Design review of an antibody Fv against a Bradyrhizobium nuclear transport factor 2 family protein

This site asks a binder to cover small nonpolar side chains and exposed backbone while accommodating the acidic and basic groups scattered among them. It lies on a nuclear transport factor 2 family protein from Bradyrhizobium, where helices and loops meet a turn between two strands.

Target sequence: MTELPNLHPAAAASLEKWHAMIAGKDLGDLPSITHPEVVFHMPTAINPYHGIEPLVLTMSNAVQIFEEFSYHRQAATADGRNVVLEFSAKVGGKMAKGVDFIRFDGAGKIVELEVMMRPLSGAQALATEMAKRISGALPAESEVK

Starting Fv: VH: EVQLVESGGGLVQPGGSLRLSCAASEFTISDYAMSWVRQAPGKGLEWVSVIVVGDMTYYADSVKGRFTISRDNSKNTLYLQMNSLRAEDTGVYYCARDHADSLLYWGQGTLVTVSS VL: DIQMTQSPSSLSASVGDRVTITCQASQDVSKYLNWYQQKPGKAPKLLIFDATKLQTGVPSRFSASGSGTDFTFTISSLQPEDIATYYCHQADHYPETFGQGTRLEIK

The predicted pose of the binder on its target:
């Protein structure tokens, strides 16, 4: 699917696994490509979440919430460690577009993930659906926009 | 506290073999990249090998084809199989845990001497 | 392979002196550059990671700067316990590589 010719070899291997998990809507193997101290930024929160457990919980629900999900453009930084994946989806019937910014370390572990979304109504629909499923299961979260 | 304990060093003749072990405690070895670094007597540090995601492995050119890094997750132990040993392989061998592109935790080292 | 060249190879300084060690990479390693301290008979200790970031528990007299190919490590006021050998280490490309080391002694 994707050719990012300057990716660090270990990051490239993990990115293949990422795509397989997203396509299959099964994030059970996500811990295998994720650093235990991973930092995760939700599109509607100022402060990030830490650790594999919040990431897996959030992503596992996100793949069920997003309808008609597909990736489009992609890019990588010159160091071969950061990947940007543009996506589109529907959330509760509302159109959404966004990007997944994924940072890998030299071991191929995800050390940071940041999700950004537009338009506001799509991001709000995601926040609403996520709250229904997991609001009490995450660590205390800071402000929502 | 995170601990790494190497063992298996000793005296071996050129052309011989040794297997080094590194027992890890207070963390799960499969969660992190694990490395071997060596140091010849009176010399600097030399990176030897790493095992990373998917059990992919990388080696220094000086040991490629002769050394094999592996791990046994059921024993929480890292290994370095060293074959066709040469005098220049003499040194202290450290195992280290990778922490986001740096080597934060190190063992105390095990001495390998390759001499006739 | 990326070659890491440290300067100087050895250095004597007095307690309280500012000490500077440089490290030059043969290729761009971005910020994937670390600094270690090693005392005789001991394993190396990580001091600086990501070229500039001080590891937890390391005294603030230690600092570092640089990115790409040119890196600098500084001890702002040398203390007796800083006698050691110092190594830079690039973790951008496999095989990873260390500089040859800088032996630091007190006059």
């Amino acid at each position: 699917m994707t050719e990012l010719p300057n990716l660090h070899p270990a990051a490239a291997a993990s990115l293949e696994k990422w795509h397989a998990m997203i396509a299959g809507k099964d994030l059970g193997d996500l811990p295998s490509i994720t650093h235990p101290e991973v930092v995760f930024h939700m599109p509607t929160a100022i402060n990030p979440y830490h650790g594999i457990e919040p990431l897996v919980l959030t992503m596992s629900n996100a793949v069920q919430i997003f309808e008609e999900f597909s990736y489009h453009r992609q890019a990588a930084t010159a160091d071969g460690r950061n990947v940007v994946l543009e996506f589109s989806a529907k959330v509760g019937g509302k159109m959404a577009k966004g990007v997944d910014f994924i940072r890998f370390d030299g071991a191929g572990k995800i050390v940071e993930l940041e999700v950004m979304m537009r338009p506001l109504s799509g991001a709000q629909a995601l926040a609403t659906e996520m709250a229904k499923r997991i609001s009490g299961a995450l660590p205390a979260e800071s402000e929502v926009k | 506290e995170v601990q790494l304990v190497e063992s298996g060093g000793g005296l071996v003749q050129p052309g011989g073999s040794l297997r080094l072990s590194c027992a890890a405690s207070e963390f799960t070895i499969s969660d992190y990249a694990m490395s071997w670094v060596r140091q010849a007597p009176g010399k600097g540090l030399e990176w030897v090998s790493v095992i990373v995601v998917g059990d992919m492995t990388y080696y220094a050119d000086s040991v490629k084809g002769r050394f094999t890094i592996s791990r046994d997750n059921s024993k929480n132990t890292l290994y370095l199989q060293m074959n066709s040993l040469r005098a220049e392989d003499t040194g202290v061998y450290y195992c280290a845990r990778d922490h986001a592109d740096s080597l934060l935790y190190w063992g105390q080292g095990t001495l390998v001497t390759v001499s006739s | 392979d990326i070659q890491m060249t440290q300067s100087p190879s050895s250095l004597s300084a007095s307690v309280g002196d500012r000490v500077t060690i440089t490290c030059q990479a043969s290729q761009d390693v971005s910020k994937y550059l670390n600094w270690y301290q090693q005392k005789p008979g001991k394993a190396p200790k990580l001091l600086i990671f990501d070229a500039t970031k001080l590891q937890t528990g390391v005294p603030s007299r230690f600092s570092a700067s640089g990115s790409g190919t040119d890196f600098t490590f500084t001890i702002s006021s040398l203390q007796p316990e800083d006698i050691a050998t110092y190594y830079c280490h690039q973790a951008d490309h496999y095989p990873e590589t260390f500089g040859q080391g800088t032996r630091l002694e007190i006059k």

All structures and binding outcomes here are computed rather than measured, and they may be mistaken. Numbering is sequential along each chain. Antibody residues are marked heavy or light, and all others belong to the target.

At the outset, CDR-H2 and CDR-H3 meet the target's turn from Asp105 to Gly108, CDR-H1 lies against Pro36, and the light chain reaches His8, Asp79 and Arg81. Each candidate makes one substitution in the template, meaning the best design so far.

1. Heavy Asp31→Leu replaces a CDR-H1 residue that rests on Pro36 and makes a backbone hydrogen bond to Lys109. The candidate is predicted to bind far worse. No reliable pose emerges, so the cause is uncertain, but an acid may suit the neighborhood of Lys109 better than a hydrocarbon does.

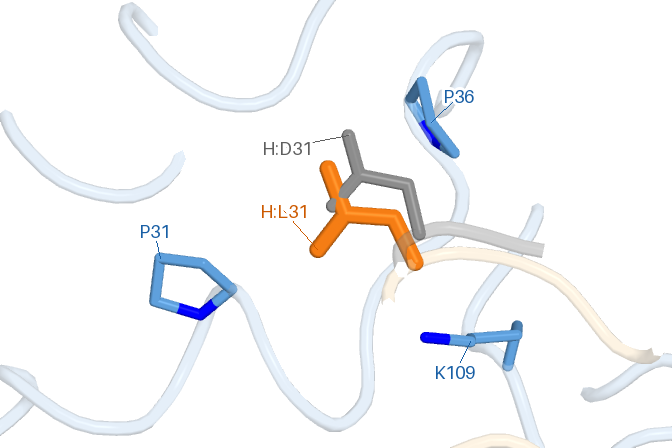
Heavy Asp31→Leu is overlaid on the template's pose near Pro31, Pro36 and Lys109, with the old side chain gray, the new one orange and target residues blue. Dashes in these pictures mark polar contacts in a single prediction; the discussion ignores those that don't recur across predictions.

2. Heavy Tyr58→Phe removes the hydroxyl from a CDR-H2 ring that only grazes Pro9 and Ala10. Predicted binding is about the same, and the template keeps tyrosine. The phenylalanine settles against Pro9 while heavy Met56 trades Ala10 for Pro9, apparently an even exchange.

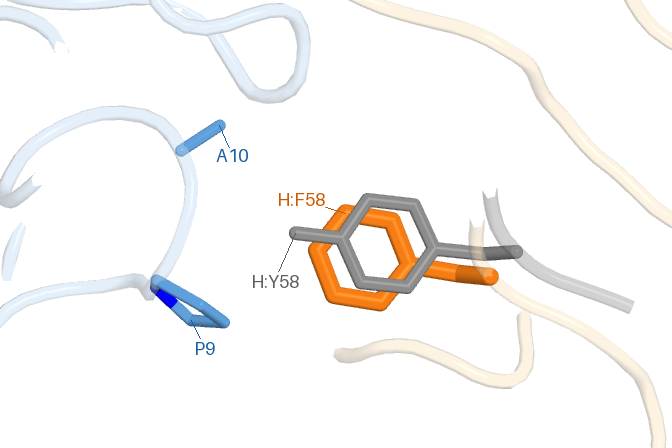
Heavy Tyr58→Phe is shown beside target Pro9 and Ala10.

3. Light Tyr94→Ser shortens a CDR-L3 residue that lies against His8 and hydrogen-bonds to the backbone of Gly106. A much weaker binder is expected. The complex cannot be placed with confidence; serine, despite its hydroxyl, is probably too small to stand in for the ring.

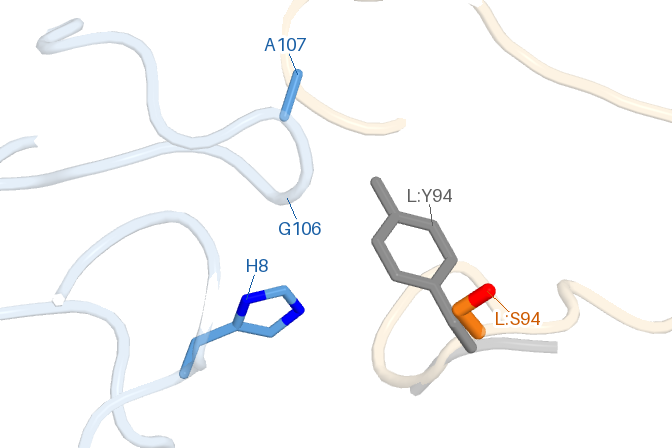
Light Tyr94→Ser is shown with target His8, Gly106 and Ala107.

4. Light Asp92→Ser alters a CDR-L3 residue that holds Arg81 through both a salt bridge and a backbone hydrogen bond. This candidate is predicted to bind better and becomes the template. The backbone bond survives, while the salt bridge goes and heavy Val53 loses its packing against Ala107. These contacts do not explain the gain, though a second acid may be unnecessary where heavy Asp101 already pairs with Arg81.

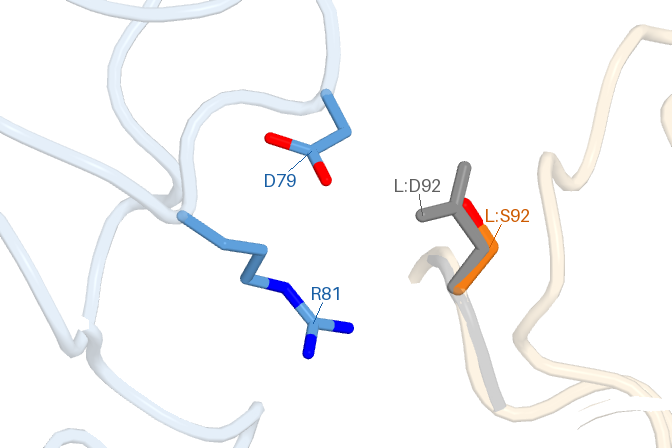
Light Asp92→Ser appears beside target Asp79 and Arg81.

5. Heavy Ala100→Met lengthens a CDR-H3 side chain that scarcely reaches His35, Asp105 and Val111. The result is expected to be a stronger binder, and the substitution is carried forward. Methionine lies against His35, Glu37 and Val111, heavy Tyr32 picks up His35, and heavy Val53 regains Ala107. The added packing seems to outweigh a new close approach between two acids, heavy Asp98 and target Asp105.

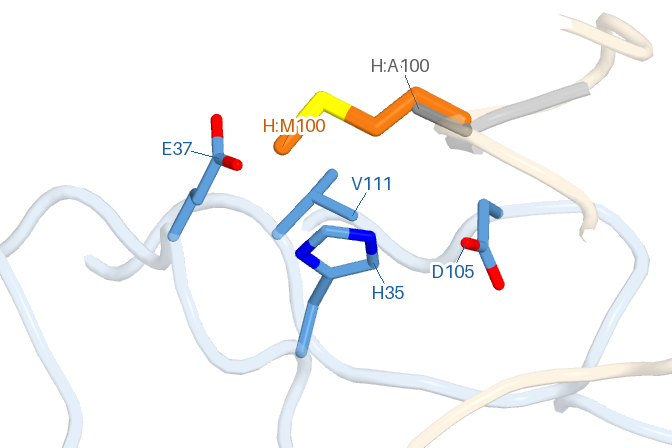
Heavy Ala100→Met is shown among target His35, Glu37, Asp105 and Val111.

6. Light Tyr32→Asp replaces a CDR-L1 residue that leans on Asp79 and Arg81 and hydrogen-bonds to the former. Binding is predicted to be far worse. There is no dependable pose to inspect, but losing the ring and setting an acid beside Asp79 are both plausible costs.

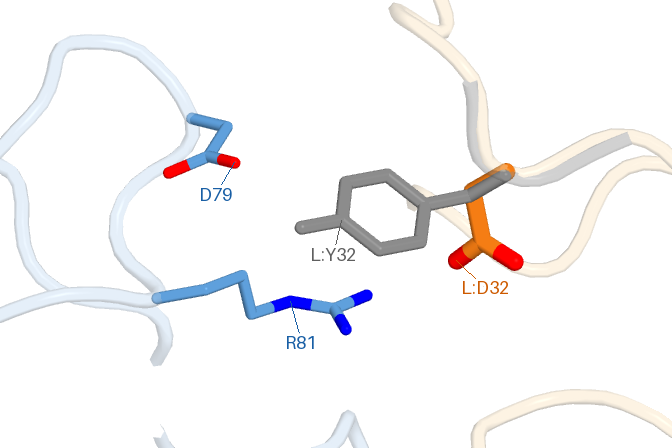
Light Tyr32→Asp is overlaid on the template's pose beside target Asp79 and Arg81.

7. Light Tyr94→Met puts a flexible chain in place of the tyrosine that meets His8 and the Gly106 backbone. The candidate is expected to be a weaker binder. Methionine only brushes both residues, and its bulk is perhaps a poor substitute for a flat ring.

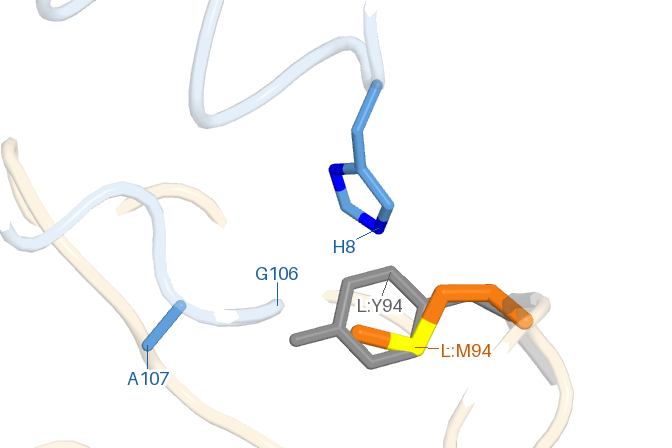
Light Tyr94→Met appears with target His8, Gly106 and Ala107.

8. Light Tyr94→Pro exchanges the same partner of His8 and Gly106 for a residue that constrains the backbone. It is predicted to bind worse. Proline hardly reaches His8, heavy Met56 leaves Ala13, and light Lys31 comes near the similarly charged Arg103. The missing aromatic ring and these secondary changes may all contribute.

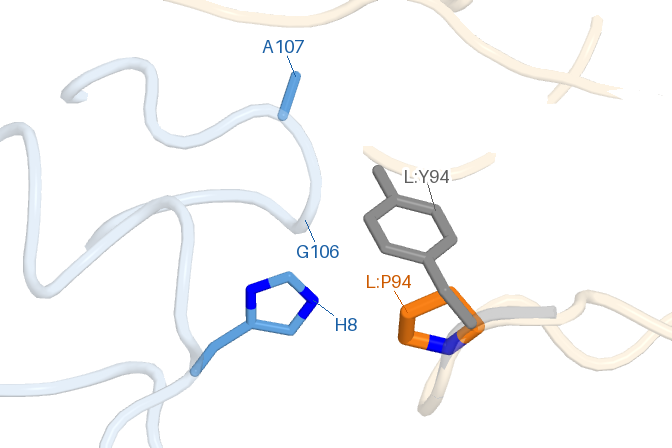
Light Tyr94→Pro is drawn near target His8, Gly106 and Ala107.

9. Light Tyr94→Thr brings a small, branched alcohol to the position that contacts His8 and Gly106. The prediction is for much worse binding. Only a glancing contact with His8 remains, and packing is lost between heavy Tyr32 and His35 and between heavy Val53 and Ala107. As with serine, a short polar side chain seems unable to support this edge of the interface.

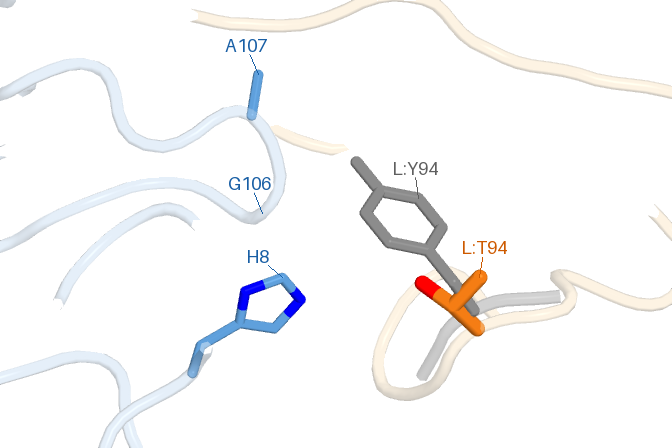
Light Tyr94→Thr is shown beside target His8, Gly106 and Ala107.

10. Heavy Ala33→Met enlarges a CDR-H1 residue in faint contact with Ala107. This is expected to be a far weaker binder. No trustworthy pose results, possibly because there is too little room for methionine so close to the target's turn.

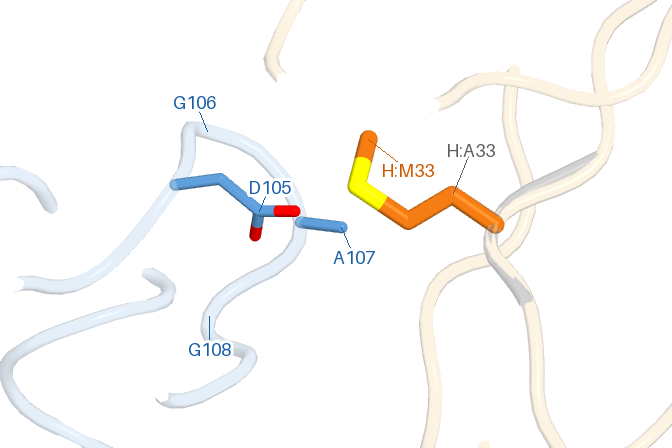
Heavy Ala33→Met is overlaid on the template's pose next to target Asp105, Gly106, Ala107 and Gly108.

11. Heavy Asp101→Tyr replaces the CDR-H3 acid that forms a salt bridge with Arg81, sits against Asp105 and hydrogen-bonds to the Gly106 backbone. Predicted binding falls sharply. The pose is left uncertain, but tyrosine cannot supply the charge and is probably too large for this polar junction.

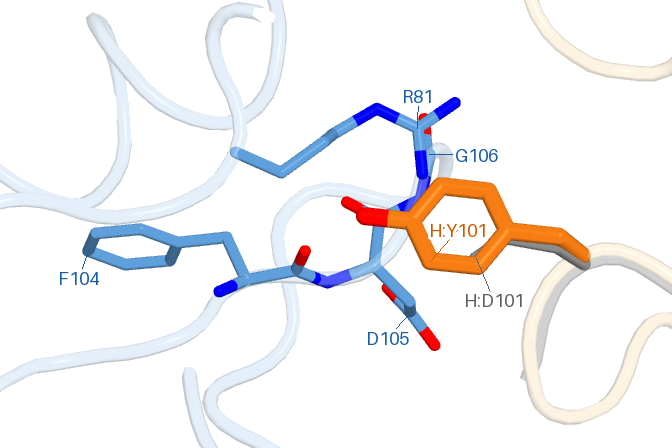
Heavy Asp101→Tyr is overlaid on the template's pose with target Arg81, Phe104, Asp105 and Gly106.

12. Heavy Tyr32→Arg swaps a CDR-H1 ring resting on His35 and Pro36 for a long cation. The candidate is predicted to bind worse. Arginine keeps Pro36, hydrogen-bonds to His35 and forms a salt bridge with Glu37, while heavy Asp31 comes off Pro36. The new polar bonds compete with water and may not repay the lost packing.

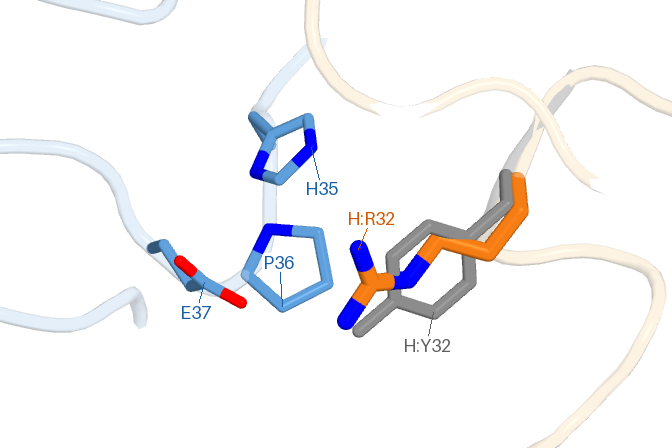
Heavy Tyr32→Arg appears with target His35, Pro36 and Glu37.

13. Heavy Gly54→Leu adds a side chain at a CDR-H2 position with no consistent target contact. A stronger binder is expected, and this becomes the template. Leucine lies against Ala13 and Lys17, probably burying more of that helix's nonpolar surface without sacrificing existing contacts.

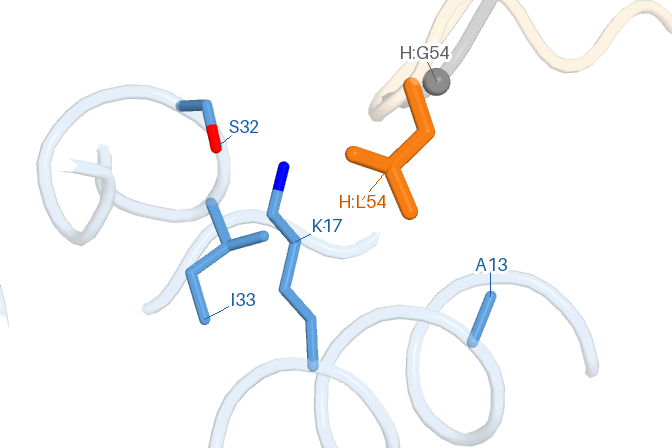
Heavy Gly54→Leu is shown with target Ala13, Lys17, Ser32 and Ile33.

14. Heavy Met100→Pro replaces the side chain that spans His35, Glu37 and Val111. It is predicted to bind far worse. Proline makes no lasting contact and the pose shifts, parting heavy Tyr32 from His35 and Pro36 and breaking the bond from heavy Asp31 to Lys109. Besides removing packing, proline may distort CDR-H3.

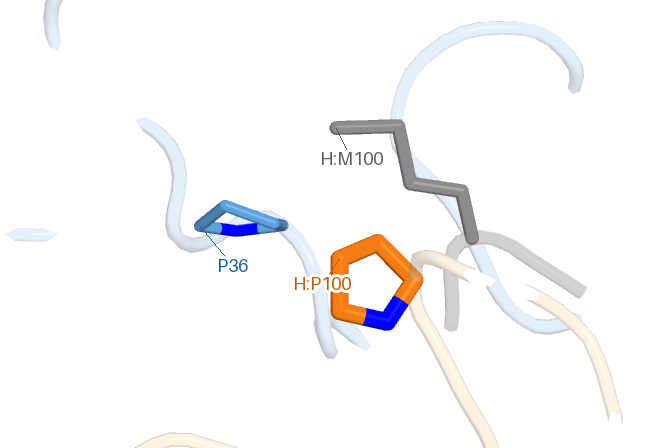
Heavy Met100→Pro is shown near target Pro36, with the template overlaid on the candidate's pose.

15. Light Tyr32→Phe takes the hydroxyl, which bonds to Asp79, off the ring lying against Asp79 and Arg81. Expected binding is essentially unchanged, and the template stands. Phenylalanine keeps both packing contacts without the hydrogen bond. Together with the aspartate result, this suggests that the ring does most of the work.

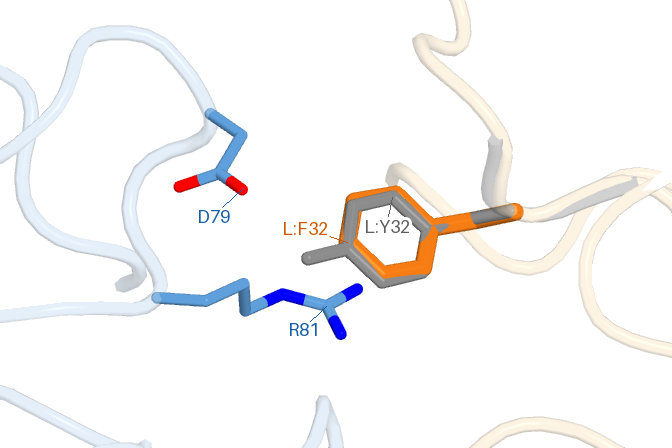
Light Tyr32→Phe is drawn beside target Asp79 and Arg81.

16. Heavy Val53→Asn puts an amide where CDR-H2 nestles against Ile33, Ala107 and Gly108 and pairs backbone to backbone with Ala107. The candidate is expected to be a weaker binder. Asparagine preserves that pairing, hydrogen-bonds to Ser14 and the Gly108 backbone, and rests on Gly108 and Lys109. It gives up the packing with Ile33 and Ala107, which is likely worth more than the added bonds.

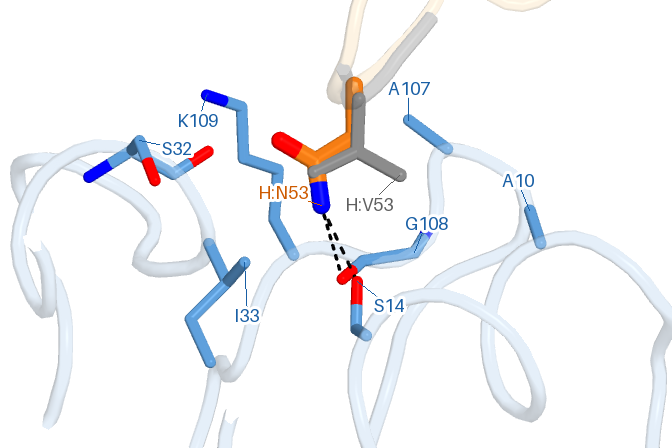
Heavy Val53→Asn is shown among target Ser14, Ile33, Ala107, Gly108 and Lys109.

17. Light Tyr94→His offers a smaller aromatic ring to His8 and Gly106, the tyrosine's partners. Predicted binding holds about level, and tyrosine stays. Histidine only skims both residues, while heavy Val53 gains a contact with Ala10. Methionine's contacts here are similarly faint, so the local contacts do not explain the difference; ring shape may matter more than the bond to Gly106.

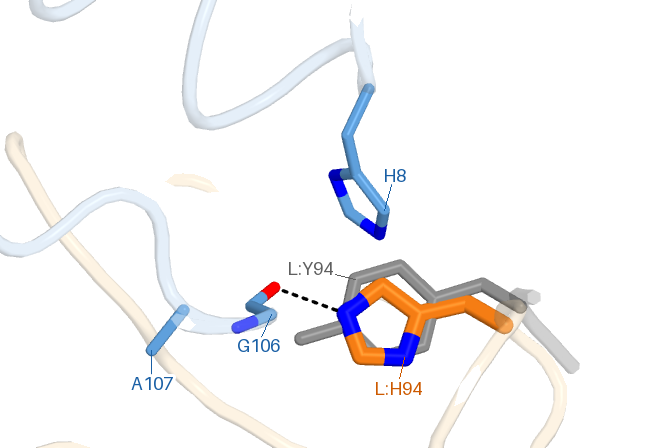
Light Tyr94→His appears beside target His8, Gly106 and Ala107.

The best design is candidate 13, which combines light Asp92→Ser, heavy Ala100→Met and heavy Gly54→Leu. It is predicted to bind far better than the starting Fv, and its interface is modelled with confidence.

Final Fv: VH: EVQLVESGGGLVQPGGSLRLSCAASEFTISDYAMSWVRQAPGKGLEWVSVIVVLDMTYYADSVKGRFTISRDNSKNTLYLQMNSLRAEDTGVYYCARDHMDSLLYWGQGTLVTVSS VL: DIQMTQSPSSLSASVGDRVTITCQASQDVSKYLNWYQQKPGKAPKLLIFDATKLQTGVPSRFSASGSGTDFTFTISSLQPEDIATYYCHQASHYPETFGQGTRLEIK

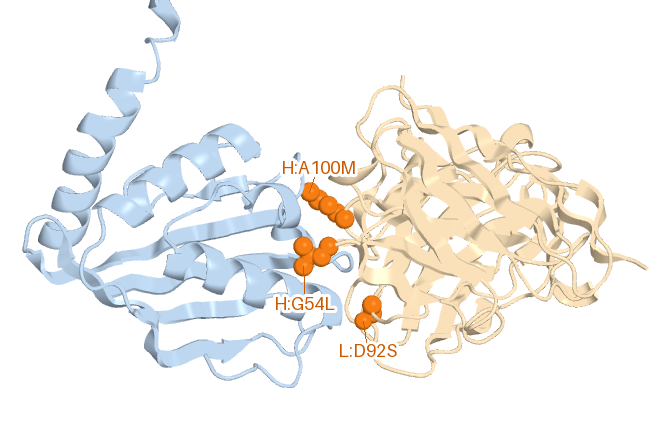
The final complex is shown with the target pale blue, the binder pale orange and the side chains that differ from the start as orange spheres.

The predictions favor nonpolar packing around a few polar anchors. On the heavy chain, that means valine at 53 against Ile33 and the turn, leucine at 54 against Ala13 and Lys17, and methionine at 100 against His35, Glu37 and Val111. Heavy Asp31 and heavy Tyr32 are best kept over Pro36, and heavy Asp101 opposite Arg81 and Gly106, although each is compared with only one alternative.

On the light chain, the predictions favor aromatic rings, with tyrosine or phenylalanine at 32 and tyrosine or histidine at 94. Light positions 91 and 92 hold Arg81 through their backbones, and serine is preferred to aspartate at 92. The changes to avoid are bulk at heavy 33, proline at heavy 100, an acid at light 32 and a nonaromatic residue at light 94, especially a short polar one. Trading packing for extra polar bonds at heavy 32 or heavy 53 is also predicted to weaken binding.